Shaping a nanobody against a DUF721 domain-containing protein

The target is a DUF721 domain-containing protein from Aquabacterium sp.: MSRPKPSVPDALPVRDALGRSDVLQHLQRRLREAAELLSVARDVLPGELGAQVSSGTLDETGWTLLARSSAAAAKLRQCLPRIEEALARRGRQVNAIKVRVQSAYRP

The starting binder is a nanobody: QVQLQESGGGLVQAGGSLRLSCAASGTILSRYTTGWYRQAPGKEREFVATILTNGKTYYADSVKGRFTISRDNAKNTVYLQMNSLKPEDTAVYYCAVALAGRGGYYTGWEYWGQGTQVTVSS

In silico complex, binder last:
């Protein structure tokens, strides 16, 4: 996932262009929805674990949660039923919750 | 357009039972999450029970063991069987549906019924 970078801003039309782009509006909606799901998950996670978890992709195949370590990922997997229940109480359902370790290896 | 109609409310004595129904038109309930909420006078609307598309169910702690949510796909109806009713269960009960597909499974409760009154007397 990448964010648009400012390259050559034209100050007056930049905001209007972003507001008119269907692609950017859909991305902004998905980011907001993922943040809302993460907030729900953190409400039922132990506080130290919640600080080690962030949201990855959210799409029709599921929702990815990123853990900062393998130990955090293992604890998070044990909490998935509680997260699913918390989502369900708010009328939210995802096809799957996928747990991945956050730090991407780079050569 | 999706419309939800609750029925089955009424006056019942403590310890009694009621079965609420949520019938849907404009959608097929088995394709969506359906839930029950309730609101007592002066209180915020609170979660009661939900049934997911895969059939999993969840309940508020205050109703576990007494209430059962179920779905009859042939009738396109979701039920809330309420047993061992207490005066604290007195509330307007609402069904709600969470639609997926128009931006994903993430939208939350989108459609609500108008509610049915349940009154439990001592």
């Amino acid at each position: 996932m990448s964010r648009p970078k400012p390259s050559v801003p034209d100050a007056l039309p930049v905001r209007d262009a972003l507001g008119r782009s269907d692609v950017l509006q859909h991305l902004q909606r998905r980011l907001r929805e993922a943040a809302e799901l993460l907030s729900v998950a953190r409400d039922v996670l132990p506080g130290e674990l919640g600080a080690q978890v962030s949201s990855g992709t959210l799409d029709e195949t599921g929702w990815t949660l990123l853990a900062r370590s393998s130990a955090a990922a293992a604890k998070l997997r044990q909490c998935l039923p509680r997260i699913e229940e918390a989502l369900a109480r708010r009328g939210r359902q995802v096809n799957a919750i996928k747990v991945r370790v956050q730090s991407a290896y780079r050569p | 357009q999706v419309q939800l109609q609750e029925s089955g409310g009424g006056l019942v004595q403590a310890g009694g039972s009621l079965r609420l129904s949520c019938a849907a038109s404009g959608t097929i309930l088995s394709r969506y999450t359906t839930g029950w909420y309730r609101q007592a006078p002066g209180k915020e609307r609170e979660f009661v029970a939900t049934i997911l598309t895969n059939g999993k169910t969840y309940y508020a702690d205050s109703v576990k063991g007494r209430f059962t949510i179920s779905r009859d796909n042939a009738k396109n109806t979701v039920y809330l069987q309420m047993n061992s009713l207490k005066p604290e269960d007195t509330a307007v009960y609402y069904c709600a549906v969470a639609l997926a597909g128009r931006g994903g499974y993430y939208t939350g409760w989108e459609y609500w019924g108008q509610g049915t009154q349940v009154t439990v007397s001592s």

The target's site includes helical residues around Glu33 and from Glu84 to Arg90, strand residues Leu58 and Asp59, and a loop from Gly91 to Asn95. Numbering is sequential along each chain, with no antibody scheme. Every structure and effect on binding here comes from computation, not experiment. Each variant is compared with the parent sequence, the best design up to that point.

Problem: What does serine in place of Tyr106, in the binder's CDR3, do?

Solution: Predicted affinity rises. The tyrosine only grazes target Arg92 and Gln93, whereas serine hydrogen-bonds to the backbone of Gly91 and Gln93 and pairs its own main chain with Gln93. A small polar residue probably lets the loops approach closely. Binder Tyr58 also gains a hydrogen bond to target Glu84. Ser106 joins the parent sequence.

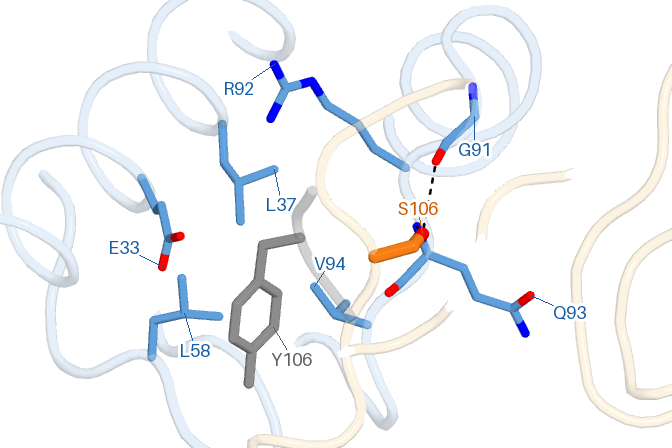
Serine (orange) in place of Tyr106 (gray), with target Gly91, Arg92 and Gln93 in blue. Each close-up shows one of several predicted models, with close polar atoms joined by dashes; the text goes by what most predictions agree on, which may be fewer bonds.

Problem: What follows from threonine in place of CDR2's Tyr58 and glutamine in place of CDR3's Trp109?

Solution: The predicted loss is large, and no reliable pose emerges. In the parent, Tyr58 lies against target Glu85 and Ala88, while Trp109 covers Arg90 and Gly91 and hydrogen-bonds to the Arg89 backbone. Losing both rings plausibly removes much support, though their shares are unknown. The parent stays.

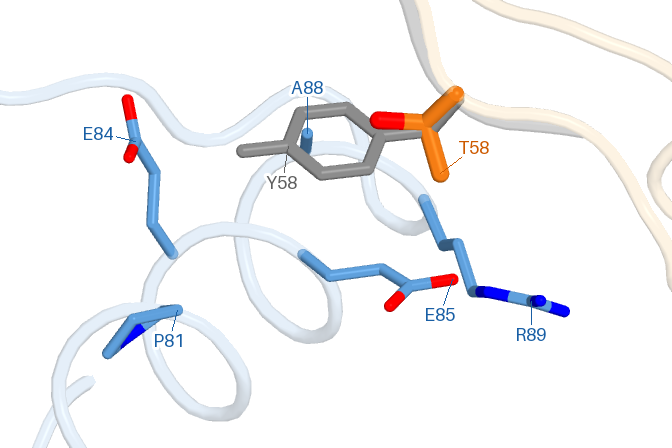
Threonine in place of Tyr58, overlaid on the earlier pose, with target Glu84, Glu85 and Ala88.

Problem: How does glutamine in place of CDR3's Thr107 fare?

Solution: Predicted affinity holds level. Glutamine keeps the contact with target Glu33 and adds a hydrogen bond to Arg92, which may merely replace bonds to water. It is not kept.

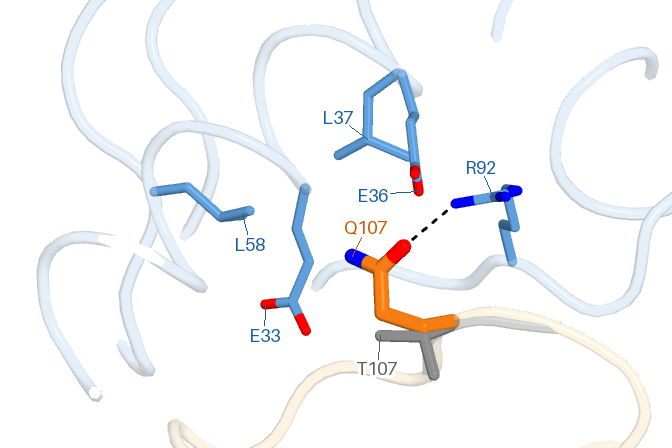
Glutamine in place of Thr107, with target Glu33 and Arg92.

Problem: And glutamine in place of Thr33, in CDR1?

Solution: The modelled interaction gets stronger. Threonine hydrogen-bonds to target Gln93; the longer glutamine instead bonds to the Ala88 backbone and rests on Gly91. Reaching the end of this helix seems to outweigh the loss of binder Tyr58's bond to target Glu84. Gln33 is carried forward.

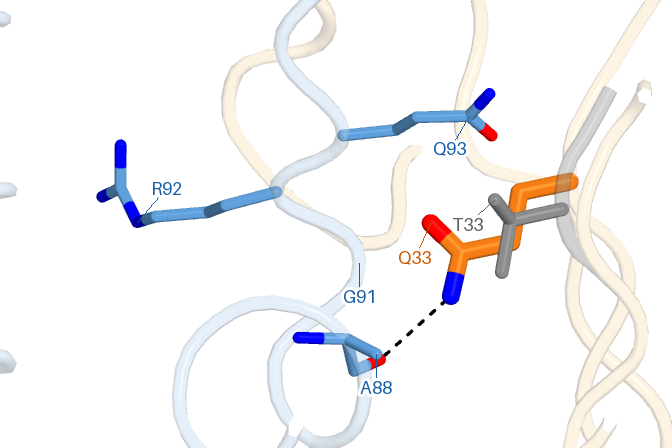
Glutamine in place of Thr33, with target Ala88, Gly91 and Gln93.

Problem: What comes of proline in place of Arg102 with valine in place of Thr107, both in CDR3?

Solution: There is no appreciable predicted change. Proline settles against target His26, which arginine only brushes, and valine meets Glu33 as threonine does. The threonine hydroxyl appears dispensable. The parent stands.

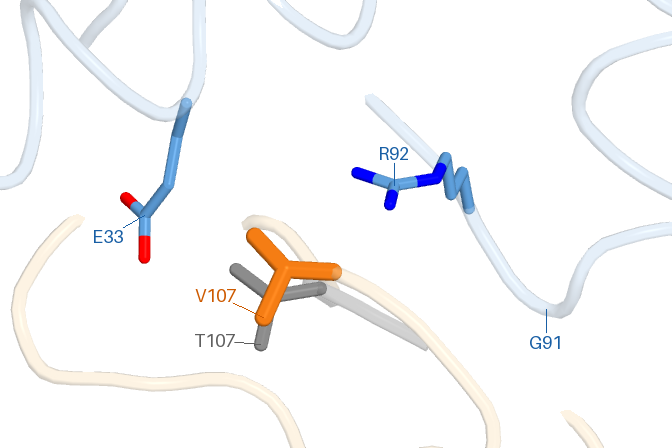
Valine in place of Thr107, with target Glu33 and Arg92.

Problem: How does CDR3 respond to leucine in place of Ala98 and aspartate in place of Gly104?

Solution: Predicted affinity falls sharply, and the pose moves. Leucine still touches target Gly91, while aspartate skims His26 where glycine skims Asn95. Binder Thr53 loses its packing on target Gln93, and hydrogen bonds from binder Gly103 to target Glu60 and binder Tyr105 to target Glu33 disappear. Either larger side chain might displace the loop. Both are dropped.

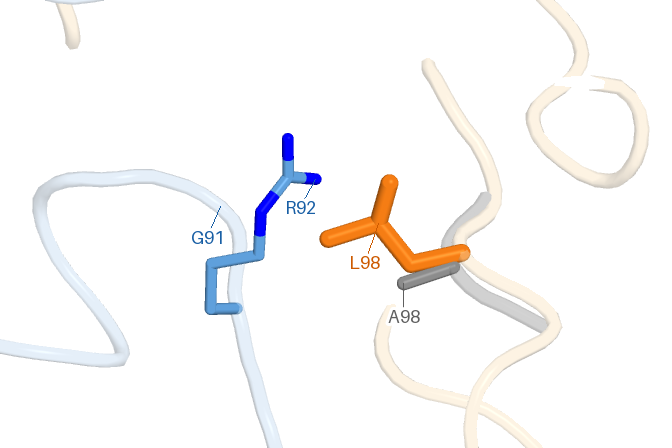
Leucine in place of Ala98, the old binder overlaid on the new pose, with target Gly91 and Arg92.

Problem: What about serine in place of CDR1's Tyr32 with leucine in place of CDR3's Ala100?

Solution: The result is a predicted gain. Leucine reaches target Gln93, with which alanine has no stable contact, and binder Gln33 adds a hydrogen bond to the target's Arg92 backbone. Position 32 has no lasting contact either way. The new packing is a plausible cause, but neither mutation is tested alone. Both enter the parent sequence.

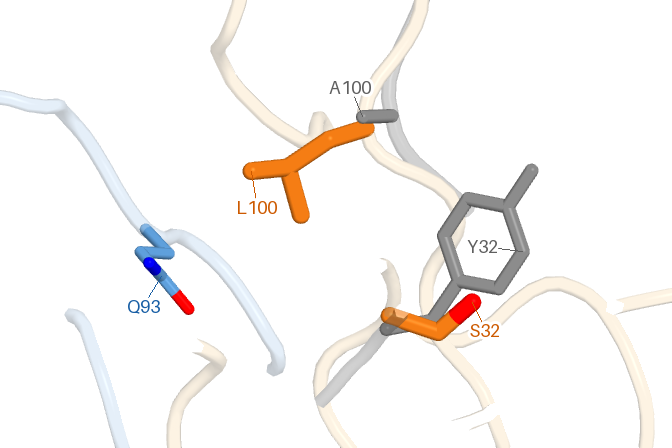
Leucine in place of Ala100 and serine in place of Tyr32, with target Gln93.

Problem: What happens with threonine in place of Ala98 and proline in place of Tyr105, both in CDR3?

Solution: The modelled interaction gets much weaker. Tyr105 hydrogen-bonds to target Glu33 and spreads across it, Leu58, Asp59 and Val94; proline touches only Arg92 and Val94. Threonine stays on Gly91, but binder Ser106 loses its main-chain pairing with target Gln93. Lost ring surface, a stiffened loop or crowding at 98 could each contribute. Neither is retained.

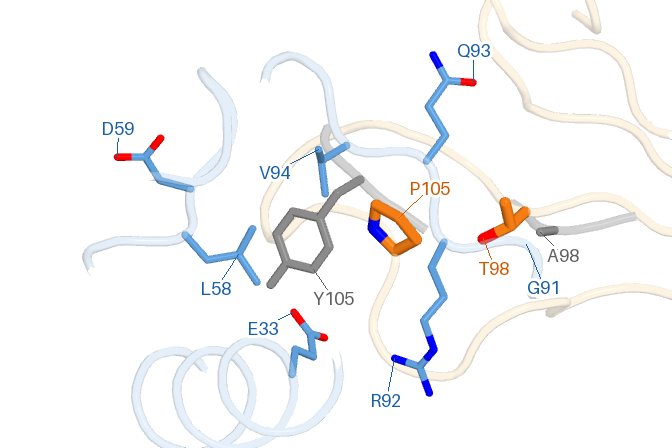
Proline in place of Tyr105 and threonine in place of Ala98, with target Glu33, Leu58, Gly91 and Val94.

Problem: Where do phenylalanine in place of Tyr105 and arginine in place of Gly108 take CDR3?

Solution: To a predicted loss. Phenylalanine lies against target Arg30, Glu33, Leu58 and Val94, but lacks the hydroxyl that bonds to Glu33. Arginine preserves glycine's main-chain bond to target Gly91. The missing hydroxyl may matter, though arginine's effect cannot be separated out. The parent is unchanged.

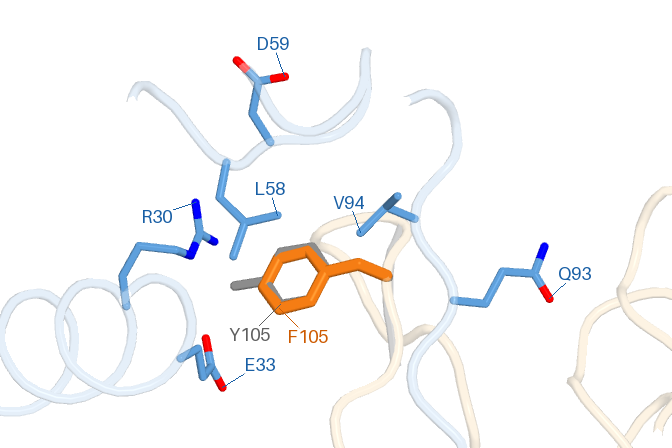
Phenylalanine in place of Tyr105, with target Arg30, Glu33, Leu58 and Val94.

Problem: What is the effect of glutamate in place of the binder's Tyr105?

Solution: Predicted affinity falls. Of the tyrosine's packing, only that on target Leu58 survives, and a negative charge now sits beside Glu33. Repulsion probably compounds the loss of the ring. Tyrosine remains.

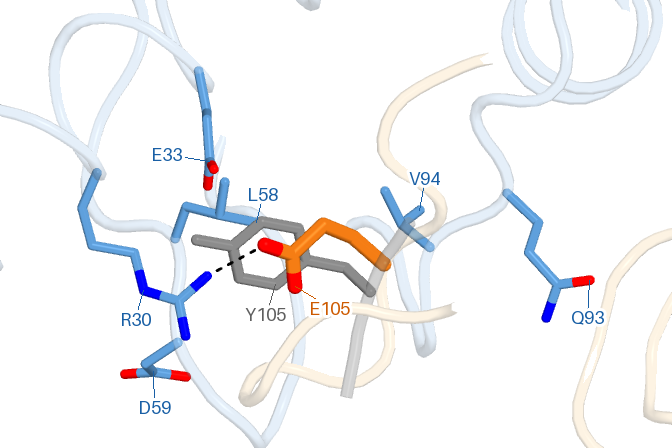
Glutamate in place of Tyr105, with target Glu33 and Leu58.

Problem: How does leucine in place of CDR3's Gly103 compare?

Solution: The modelled interaction is about as strong as before. Glycine's main-chain bond to target Glu60 gives way to packing on Arg30 and Glu60, and binder Tyr105 leaves target Asp59. The exchange looks even, and glycine stays.

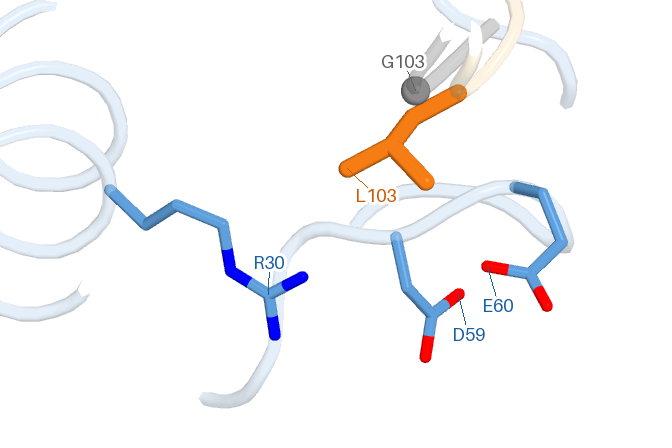
Leucine in place of Gly103, with target Arg30 and Glu60.

Problem: What does serine in place of CDR2's Asn54 bring?

Solution: Predicted affinity is essentially unchanged. Asparagine hardly reaches target Gln93 and serine makes no stable contact, so little seems at stake. The mutation is set aside.

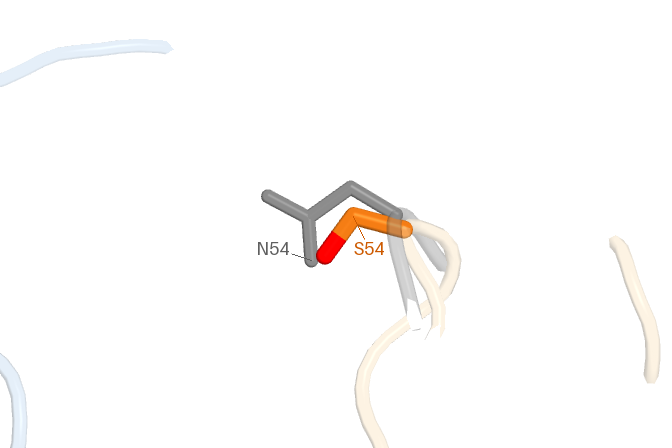
Serine in place of Asn54, with no target residue near enough to draw.

Problem: What results from leucine in place of the binder's Tyr105?

Solution: The modelled interaction gets weaker. Leucine meets target Glu33 and Leu58 but misses Asp59 and Val94, and cannot hydrogen-bond to Glu33. Binder Ser106 also loses its side-chain bond to the target's Gln93 backbone. Hydrophobicity alone apparently cannot replace tyrosine's reach and hydroxyl. The parent is kept.

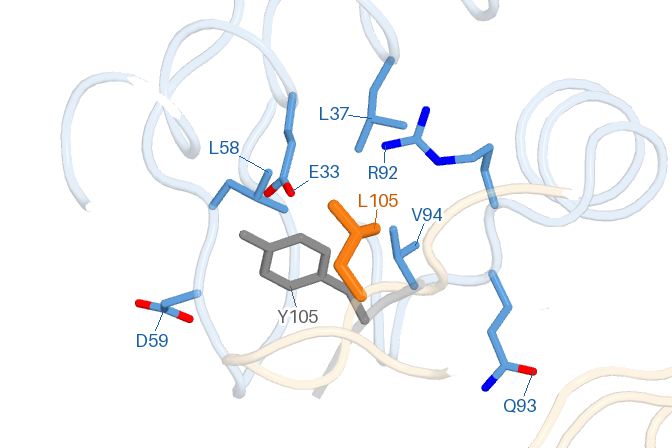
Leucine in place of Tyr105, with target Glu33, Leu58, Asp59 and Val94.

Problem: How does CDR2 take glycine in place of Thr50 with histidine in place of Tyr58?

Solution: There is a predicted loss. Glycine gives up threonine's contact with target Ala88, and histidine keeps Glu85 and Ala88 but not Glu84. Thinner coverage of the helix, from either mutation or both, is a likely reason. Neither goes forward.

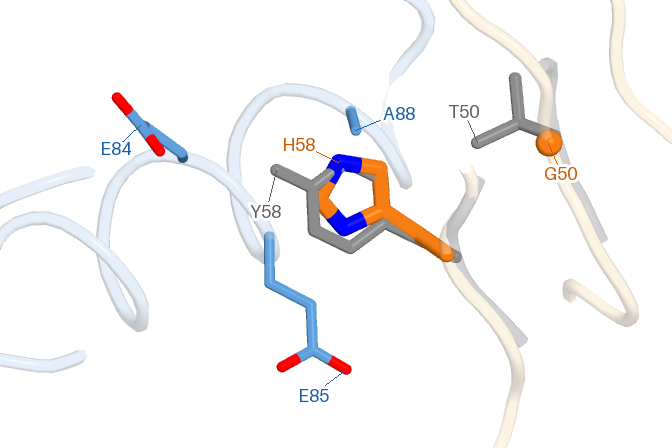
Histidine in place of Tyr58 and glycine in place of Thr50, with target Glu84, Glu85 and Ala88.

Problem: What do proline in place of Tyr58 and serine in place of Tyr105 do to the binder?

Solution: Predicted affinity falls steeply. Proline retains only target Glu85, and serine merely grazes Leu58, Gln93 and Val94, with no bond to Glu33. Two separate patches lose their aromatic cover, which may explain the size of the drop. Both tyrosines stay.

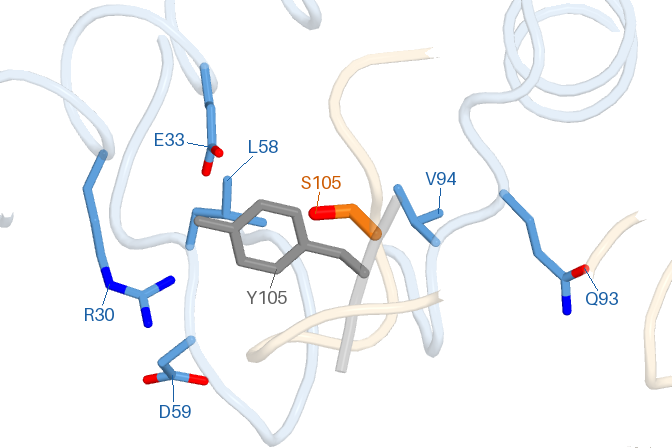
Serine in place of Tyr105, with target Glu33, Leu58 and Val94.

Problem: What about aspartate in place of the binder's Tyr58?

Solution: The modelled interaction gets weaker. Aspartate forms a salt bridge with target Arg89, but sits near the like charge of Glu85 and gives up the ring's packing on Glu84, Glu85 and Ala88. The bridge seemingly cannot repay those costs, and the parent stands.

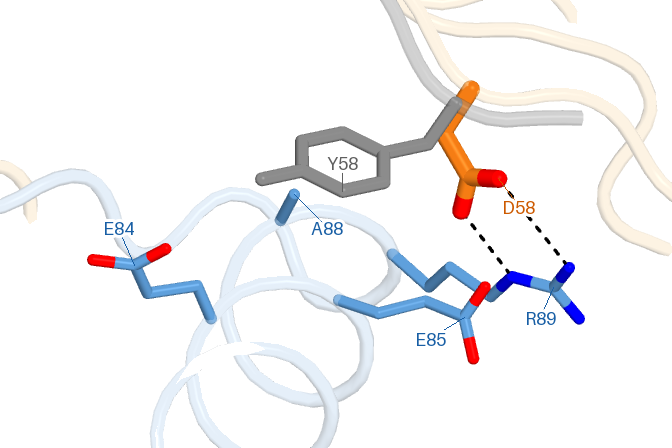
Aspartate in place of Tyr58, with target Glu85, Ala88 and Arg89.

The best design overall carries Ser32, Gln33, Leu100 and Ser106, with a confidently modelled interface and a large predicted gain over the start: QVQLQESGGGLVQAGGSLRLSCAASGTILSRSQTGWYRQAPGKEREFVATILTNGKTYYADSVKGRFTISRDNAKNTVYLQMNSLKPEDTAVYYCAVALLGRGGYSTGWEYWGQGTQVTVSS

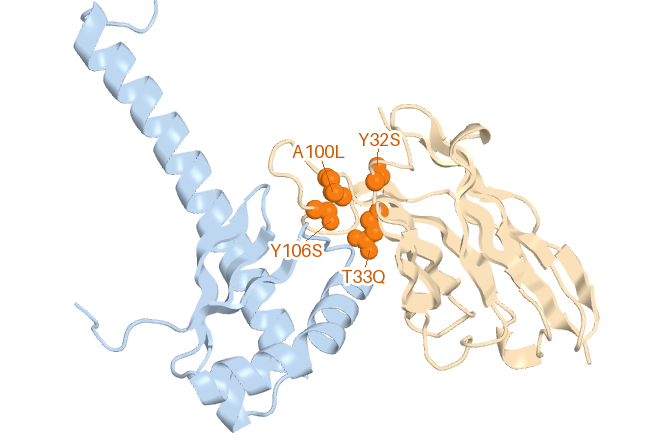
The final complex, with the target pale blue, the binder pale orange and the changed side chains as orange spheres.

The predictions favor a binder that hydrogen-bonds to the target's backbone from Ala88 to Gln93, using a small polar serine at binder position 106 and a longer glutamine at 33. Leu100 against target Gln93 is favored too, at least alongside Ser32. On either side they favor tyrosines: binder Tyr58 across the target's Glu84 to Ala88 helix, and binder Tyr105 over target Leu58 and Val94, with its hydroxyl at Glu33. Binder Trp109, Tyr37 and Phe47 around target Arg89, and the salt bridge from binder Lys56 to target Glu84, complete the modelled core, though none is tested alone.

Binder positions 54, 102, 103 and 107 tolerate the substitutions tried. The predictions argue against shrinking the interface aromatics or placing acids at binder positions 58 and 105, beside target glutamates. Less certainly, since those mutations come only in pairs, they favor leaving binder Ala98, Gly104 and Gly108 small and keeping Thr50.